User: The target is a bacterial OmpA family protein: MIEAPPPPPVAQAPPPPPPAPRKIETLTGPSFDFDKVHLRPEGVAKVEHAVRVMQENPSMHVVVDGYTDSIGSDAYNLKLSERRAEAVRDLMVQKGISASRITTHGYGKARPVASNNTAEGRAENRRVEIVAE

The starting nanobody is: QVQLVESGGGLVQAGGSLRLSCTASGRIDDSYVMAWFRQAPGKERDRVSAIRLAGDETWYHDSVKGRFTISRDNAKNTVYLQMNSLKPEDTAVYYCAALDLDSASPGGDYDYWGQGTQVTVSS

Co-folded model of the target and the binder:
Amino acid sequence: MIEAPPPPPVAQAPPPPPPAPRKIETLTGPSFDFDKVHLRPEGVAKVEHAVRVMQENPSMHVVVDGYTDSIGSDAYNLKLSERRAEAVRDLMVQKGISASRITTHGYGKARPVASNNTAEGRAENRRVEIVAE
Amino acid sequence: QVQLVESGGGLVQAGGSLRLSCTASGRIDDSYVMAWFRQAPGKERDRVSAIRLAGDETWYHDSVKGRFTISRDNAKNTVYLQMNSLKPEDTAVYYCAALDLDSASPGGDYDYWGQGTQVTVSS
Repeated sequence: MIEAPPPPPVAQAPPPPPPAPRKIETLTGPSFDFDKVHLRPEGVAKVEHAVRVMQENPSMHVVVDGYTDSIGSDAYNLKLSERRAEAVRDLMVQKGISASRITTHGYGKARPVASNNTAEGRAENRRVEIVAE
Repeated sequence: QVQLVESGGGLVQAGGSLRLSCTASGRIDDSYVMAWFRQAPGKERDRVSAIRLAGDETWYHDSVKGRFTISRDNAKNTVYLQMNSLKPEDTAVYYCAALDLDSASPGGDYDYWGQGTQVTVSS
């Protein structure tokens, strides 16, 4: 009787790369009152959509990332973007999402998605993104 | 420091029009938000309209949408409020205000205020 040699230990494959972040919603200028952090009805509707997605996916964690265009000081824009991201998180919590499932960042002027040299590009940069991890 | 001077107020019959002007001392650049506020006797001061000079993004209080238009003339350092279809409830002192986004805190008061101009709308 010749016992086959034991198979070599299975080398553990590296863990799969994390899934790419999925953007659930983008809130632009019409989602907020002008120069304020308060959400307008359009913004509320977008947050409600994100809440429904999270309720359908109970293990989902989201990141709420605030951005501005390049106008104004770094400090002003960091605080504005932080406060807008927090307003979105607070509404999600009010609608039943655990705060532990939500991370907020204010990035101010960082990470433009369009040119800050045009009015149209600046409008695209003024946003809050809700991103699934 | 910026100084703001309003003009163009007056007495007008309901349904009429007025154009308010706000001229700033020195240059106002793209870091500014310019706004019109109004205060009727016994009421709090309310923001009526605003314009962010970078990109000319505008805002209107719901009570004036479709009737009032904010605009600017950069060469004259002036912001306008065209007020059409005026109603007696538009009667107020109108103030021009300015906020420099380079120095401001979000949610704070505007940095500079004019003296105000009276608008009276008779029935």

Where does it sit?

Advisor: On target loops carrying Phe34, Asp35, Asp69, Ile71, Ser73 and Arg126, and helices carrying Tyr76, Arg83 and Arg122. Numbering is sequential along each chain, with no antibody scheme. Every structure and effect on binding here is computed, not measured. The starting design is our first reference, and each mutant is built on the current one.

User: In CDR2, Ile51 grazes target Phe34 and Ala54 packs on target Ile71. Would Ile51→Leu with Ala54→Glu be a gain or a loss?

Advisor: A predicted loss, with no reliable pose. A charge may suit the greasy target Ile71 poorly, but either edit could be responsible.

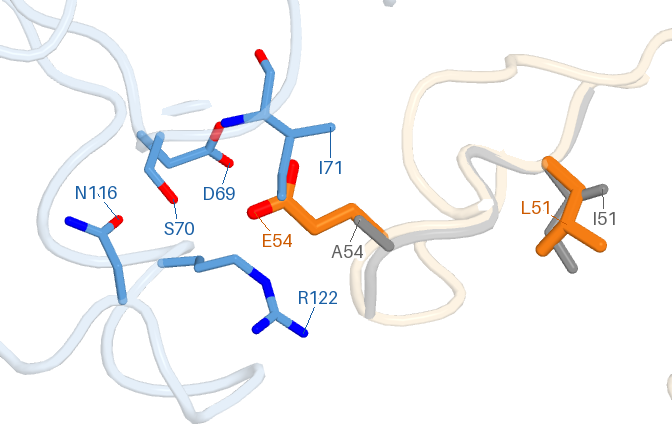
Ile51→Leu and Ala54→Glu overlaid on the reference pose near target Ile71, with old side chains gray, new ones orange and target residues blue. Each close-up shows one of several predicted models, with close polar atoms joined by dashes; only those that persist from model to model count as bonds in the text.

User: Tyr110 in CDR3 has no steady target contact. Would Tyr110→Lys change binding?

Advisor: Yes, it is predicted to weaken, and the pose becomes uncertain. The contacts don't explain why.

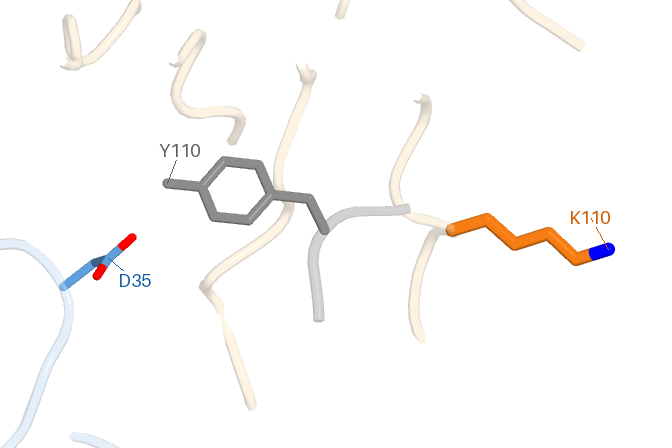
Tyr110→Lys overlaid on the reference pose near target Asp35.

User: Leu101 and Asp102 in CDR3 hydrogen-bond to target Ser73 and pack on target Tyr76 and Gly72, respectively. Does Leu101→Tyr with Asp102→Gly bind worse?

Advisor: Yes, worse in the model, with no dependable placement. A bulky ring or a looser backbone could disturb those bonds.

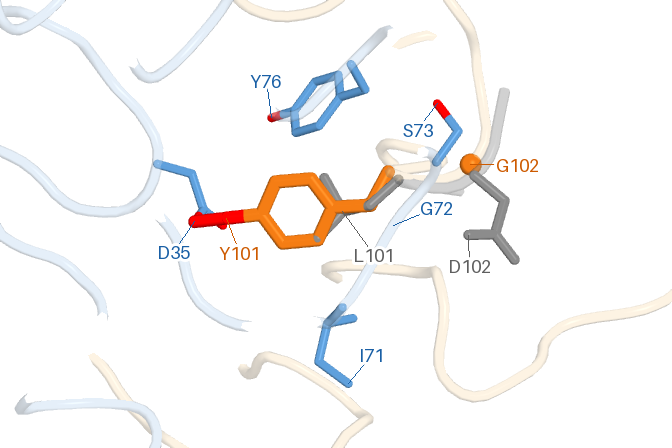
Leu101→Tyr and Asp102→Gly near target Ser73 and Tyr76.

User: Arg52 in CDR2 packs on target Phe34 and forms a salt bridge with target Asp69, near target Arg126. Is Arg52→Gly a gain or a loss?

Advisor: A computed loss, without a convincing pose. Glycine offers neither packing nor charge, which probably removes an anchor.

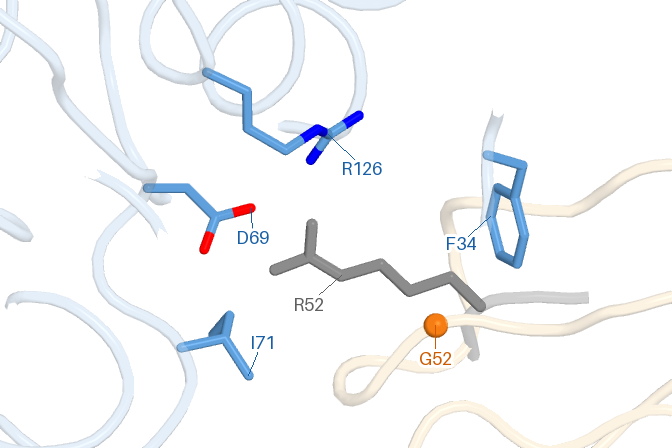
Arg52→Gly near target Phe34, Asp69 and Arg126.

User: Val33 in CDR1 also packs on target Phe34. Would Val33→Ser with Arg52→Leu bind any differently?

Advisor: Yes, more weakly by prediction, and no clear pose emerges. Leucine cannot form the salt bridge either, though the serine may share the blame.

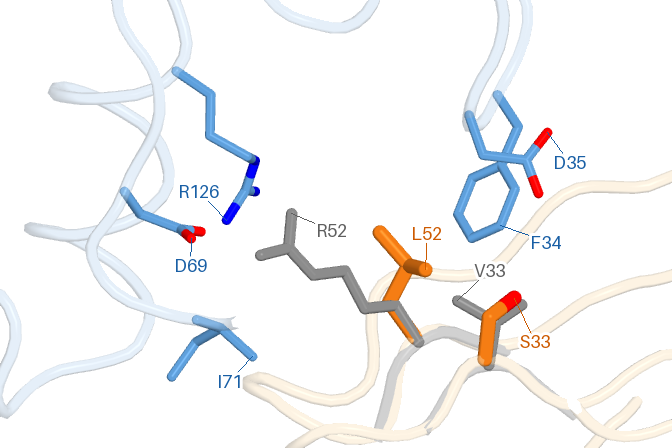
Val33→Ser and Arg52→Leu overlaid on the reference pose near target Phe34 and Asp69.

User: Asp30 in CDR1 brushes target Ile71, and Leu101 lies against target Tyr76. Is Asp30→Ser with Leu101→Ile going to bind worse?

Advisor: Yes, the model rates it worse and cannot place it reliably. Isoleucine's branching might crowd the backbone bond to target Ser73, but that edit isn't isolated.

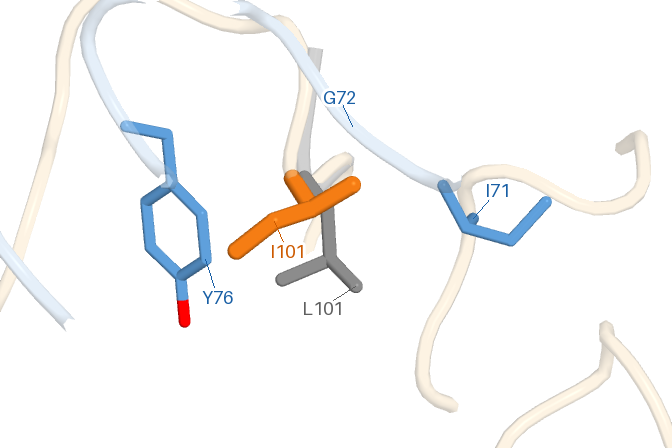
Leu101→Ile overlaid on the reference pose near target Gly72 and Tyr76.

User: Gly55 in CDR2 just reaches target Arg122. Would Gly55→Val be a gain or a loss?

Advisor: A large predicted gain, making this the reference. Val55 packs on target Ile71 and Arg122, plausibly filling a gap with nonpolar surface. Binder Glu57 gains a salt bridge to target Arg122, while binder Val33 leaves target Phe34.

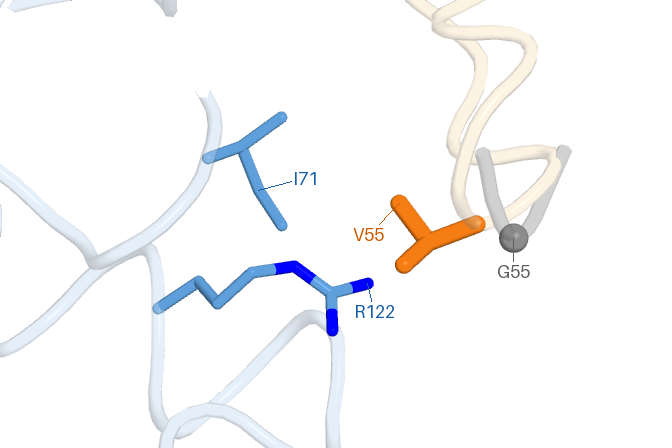
Gly55→Val in the new pose, beside target Ile71 and Arg122.

User: Ala50 and Trp59 in CDR2 pack on target Phe34, and Trp59 also packs on and hydrogen-bonds to target Asp33. Would Ala50→Tyr with Trp59→Phe alter binding?

Advisor: Yes, it is expected to weaken. Tyr50 hardly meets target Phe34, and Phe59 has no lasting contact. Tyrosine may be too big here, and phenylalanine lacks tryptophan's hydrogen-bond donor.

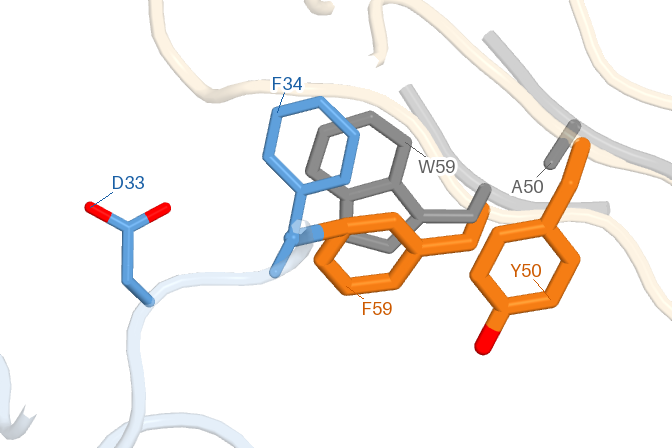
Ala50→Tyr and Trp59→Phe near target Asp33 and Phe34.

User: Asp102 now only skims target Ser73, and Ala104 skims target Tyr76. Does Asp102→Gln with Ala104→Gly bind worse?

Advisor: No, better in the model, so both edits join the reference. The Gln102 backbone hydrogen-bonds to target Ser73, while Gly104 stays marginal. The loop may settle more easily, but neither edit can claim sole credit.

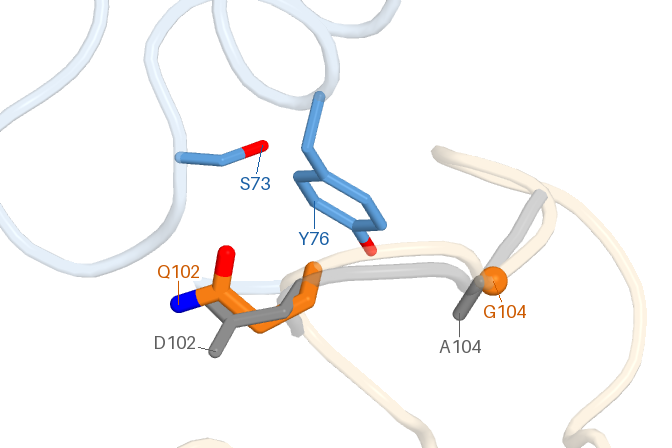
Asp102→Gln and Ala104→Gly near target Ser73 and Tyr76.

User: Leu99 in CDR3 lightly touches target Asp35 and Tyr76. Is Leu99→His a gain or a loss?

Advisor: Neither, by prediction, so the reference stays. His99 packs on and hydrogen-bonds to target Tyr76, but the cost of partly burying a polar ring may offset that.

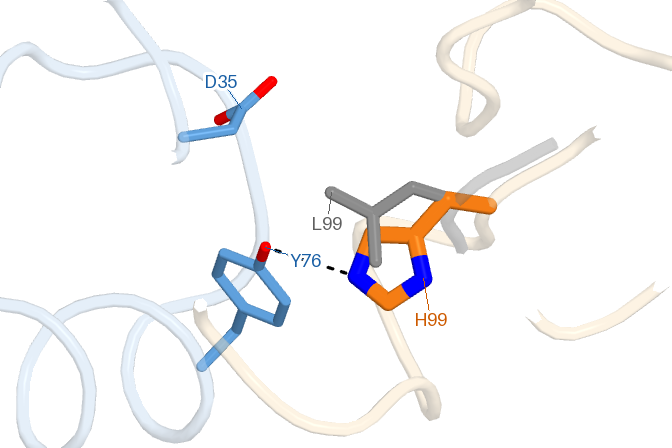
Leu99→His near target Asp35 and Tyr76.

User: Tyr110 now packs on and hydrogen-bonds to target Asp35, which Leu99 grazes. Would Leu99→Met with Tyr110→Phe bind differently?

Advisor: Yes, far more weakly in the model. Met99 remains peripheral, and Phe110 loses steady contact. The missing hydroxyl is a plausible cause, though methionine may contribute.

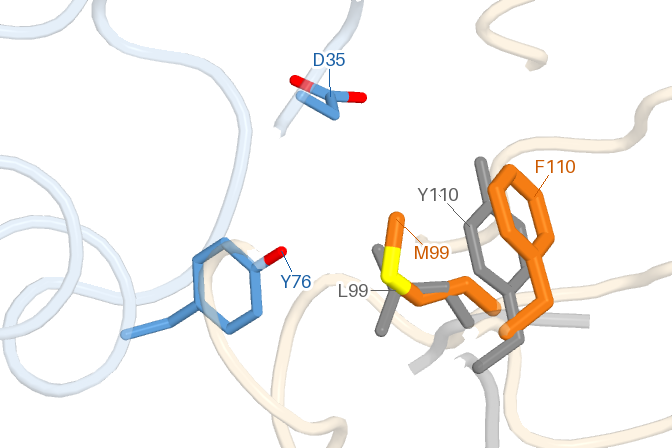
Leu99→Met and Tyr110→Phe near target Asp35 and Tyr76.

User: Val55 packs on target Arg122, and Gly104 brushes target Tyr76. Does reverting both, Val55→Gly with Gly104→Ala, bind worse?

Advisor: Yes, far worse by prediction. Ala104 packs on target Tyr76, but Gly55 holds no contact. Given valine's earlier effect alone, its removal probably matters most.

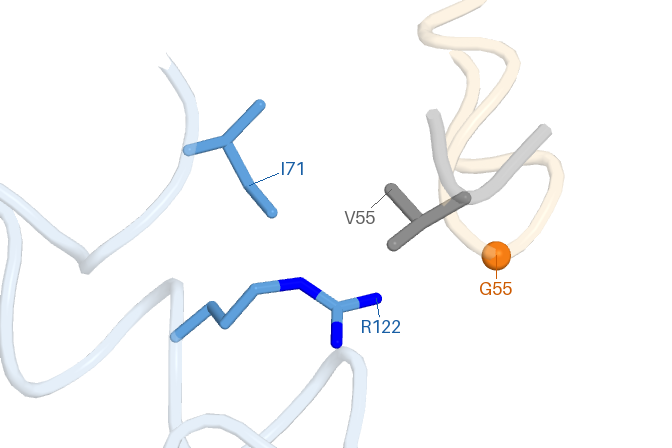
Val55→Gly near target Ile71 and Arg122.

User: Ala54 now only grazes target Ile71, as Leu99 does target Tyr76. Would Ala54→Pro with Leu99→His be a gain or a loss?

Advisor: A computed gain, and the new reference. His99 again packs on and bonds to target Tyr76, binder Val33 packs on target Asp35, and Pro54 makes little contact. Since histidine alone is neutral, proline probably helps, perhaps by stiffening CDR2, on its own or together with His99.

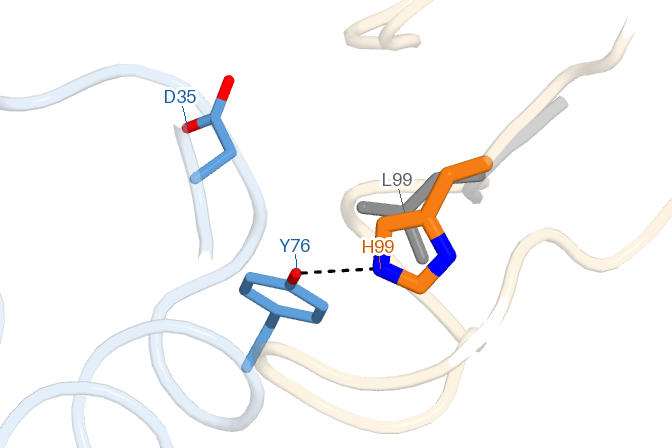
Leu99→His near target Asp35 and Tyr76.

User: Ser31 in CDR1 skims target Ile71 and Gly72, while Val55 packs on target Ile71 and Arg122. Would Ser31→Pro with Val55→Leu change binding?

Advisor: Yes, it is predicted to weaken. Pro31 packs on target Ile71, but Leu55 only brushes valine's partners, and framework Arg47 loses its hydrogen bond to the target Phe34 backbone. Valine's compact shape may fit better, or proline may distort CDR1.

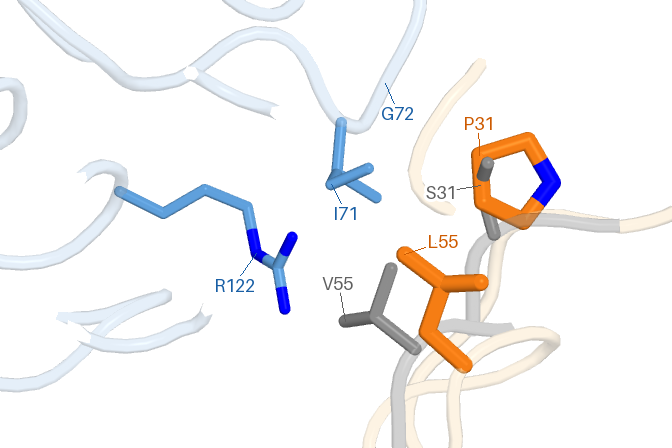
Ser31→Pro and Val55→Leu near target Ile71, Gly72 and Arg122.

User: Ala50 packs on target Phe34, and Tyr110 now just reaches target Lys36. Is Ala50→Phe with Tyr110→His going to bind worse?

Advisor: Yes, much worse in the model. Phe50 still packs on target Phe34, but binder Arg47 and Trp59 lose their holds on it, suggesting crowding. His110 has no stable contact and could also contribute.

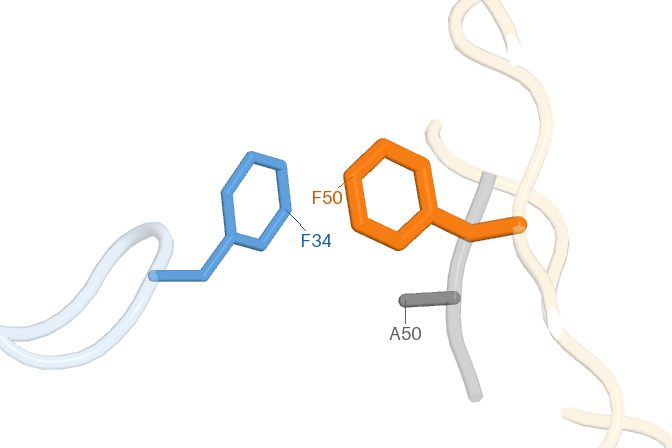
Ala50→Phe beside target Phe34.

User: Gly107 in CDR3 lightly touches target Asp35, Lys36, Val37 and Tyr76. Is Gly107→Ser a gain or a loss?

Advisor: A predicted loss. Ser107 keeps no steady contact, and the backbone of neighboring Pro106 loses its hydrogen bond to target Arg83. The turn may need glycine's flexibility.

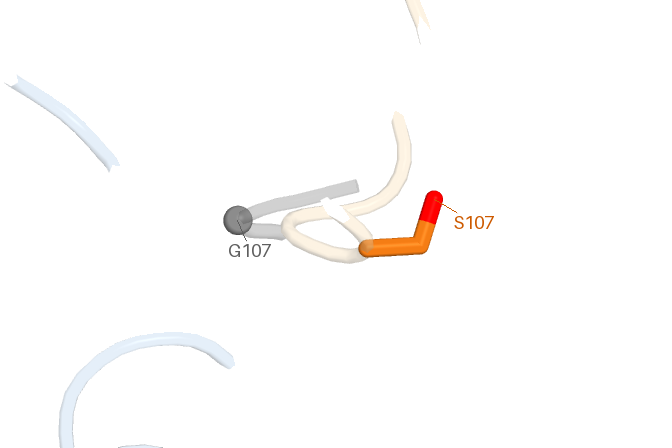
Gly107→Ser in the mutant's pose, with no target residue close enough to draw.

User: Val33 packs on target Asp35, and Ala50 on target Phe34. Would Val33→Ile with Ala50→Ser bind any differently?

Advisor: Yes, far more weakly by prediction. Both keep their partners, so the contacts don't explain it. Extra bulk at 33 or a hydroxyl against the aromatic ring might be costly.

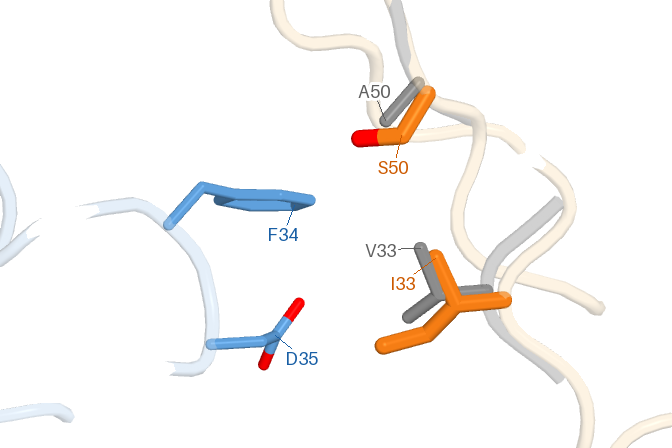
Val33→Ile and Ala50→Ser near target Phe34 and Asp35.

User: Leu101 bonds to target Ser73 and packs on target Tyr76, while Gly108 brushes target Lys36. Does Leu101→Gln with Gly108→Arg bind worse?

Advisor: Yes, it is expected to. Gln101 keeps leucine's contacts, but Arg108 lies near target Arg83, and binder Arg52 stops packing on target Phe34. Charge repulsion is a plausible cause, though glutamine is also less hydrophobic.

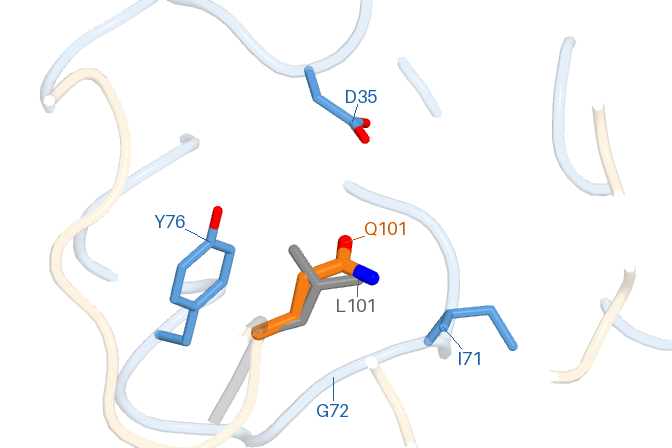
Leu101→Gln near target Gly72 and Tyr76.

User: Which design comes out best overall?

Advisor: The one carrying Ala54→Pro, Gly55→Val, Leu99→His, Asp102→Gln and Ala104→Gly. It is predicted to bind far better than the start, with moderate confidence in its interface: QVQLVESGGGLVQAGGSLRLSCTASGRIDDSYVMAWFRQAPGKERDRVSAIRLPVDETWYHDSVKGRFTISRDNAKNTVYLQMNSLKPEDTAVYYCAAHDLQSGSPGGDYDYWGQGTQVTVSS

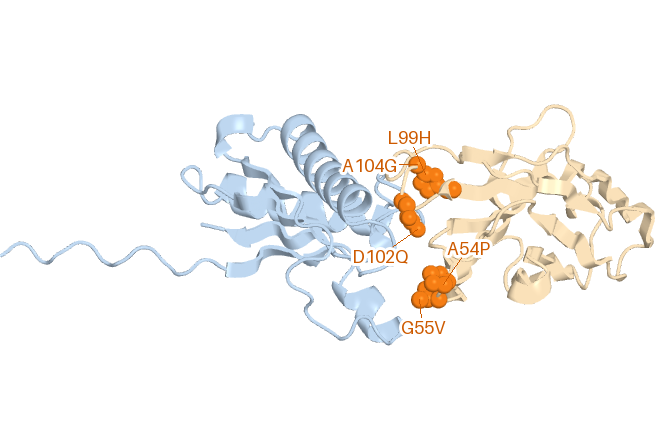
The final complex, target pale blue and binder pale orange, with side chains that differ from the start as orange spheres.

User: What does this target want from a binder?

Advisor: The predictions favor surrounding target Phe34 with a small, nonpolar Ala50, flanked by Arg47, Arg52 and Trp59. They favor paired charges, with binder Arg52 meeting target Asp69 and binder Glu57 meeting target Arg122 and Arg126. The clearest gain is a compact hydrophobic valine at binder position 55, against target Ile71 and Arg122, with Pro54 probably helping.

In CDR3, they favor backbone bonds from Leu101 and Gln102 to target Ser73, packing by His99, Leu101 and Pro106 on target Tyr76, and bonds from Ser105 and Pro106 to target Arg83. Gly107 and Tyr110 are best kept.

They disfavor removing the binder's Arg52, returning to glycine at 55, putting large rings at 50 and adding positive charge near target Arg83. The last two lessons rest on paired edits and are less certain.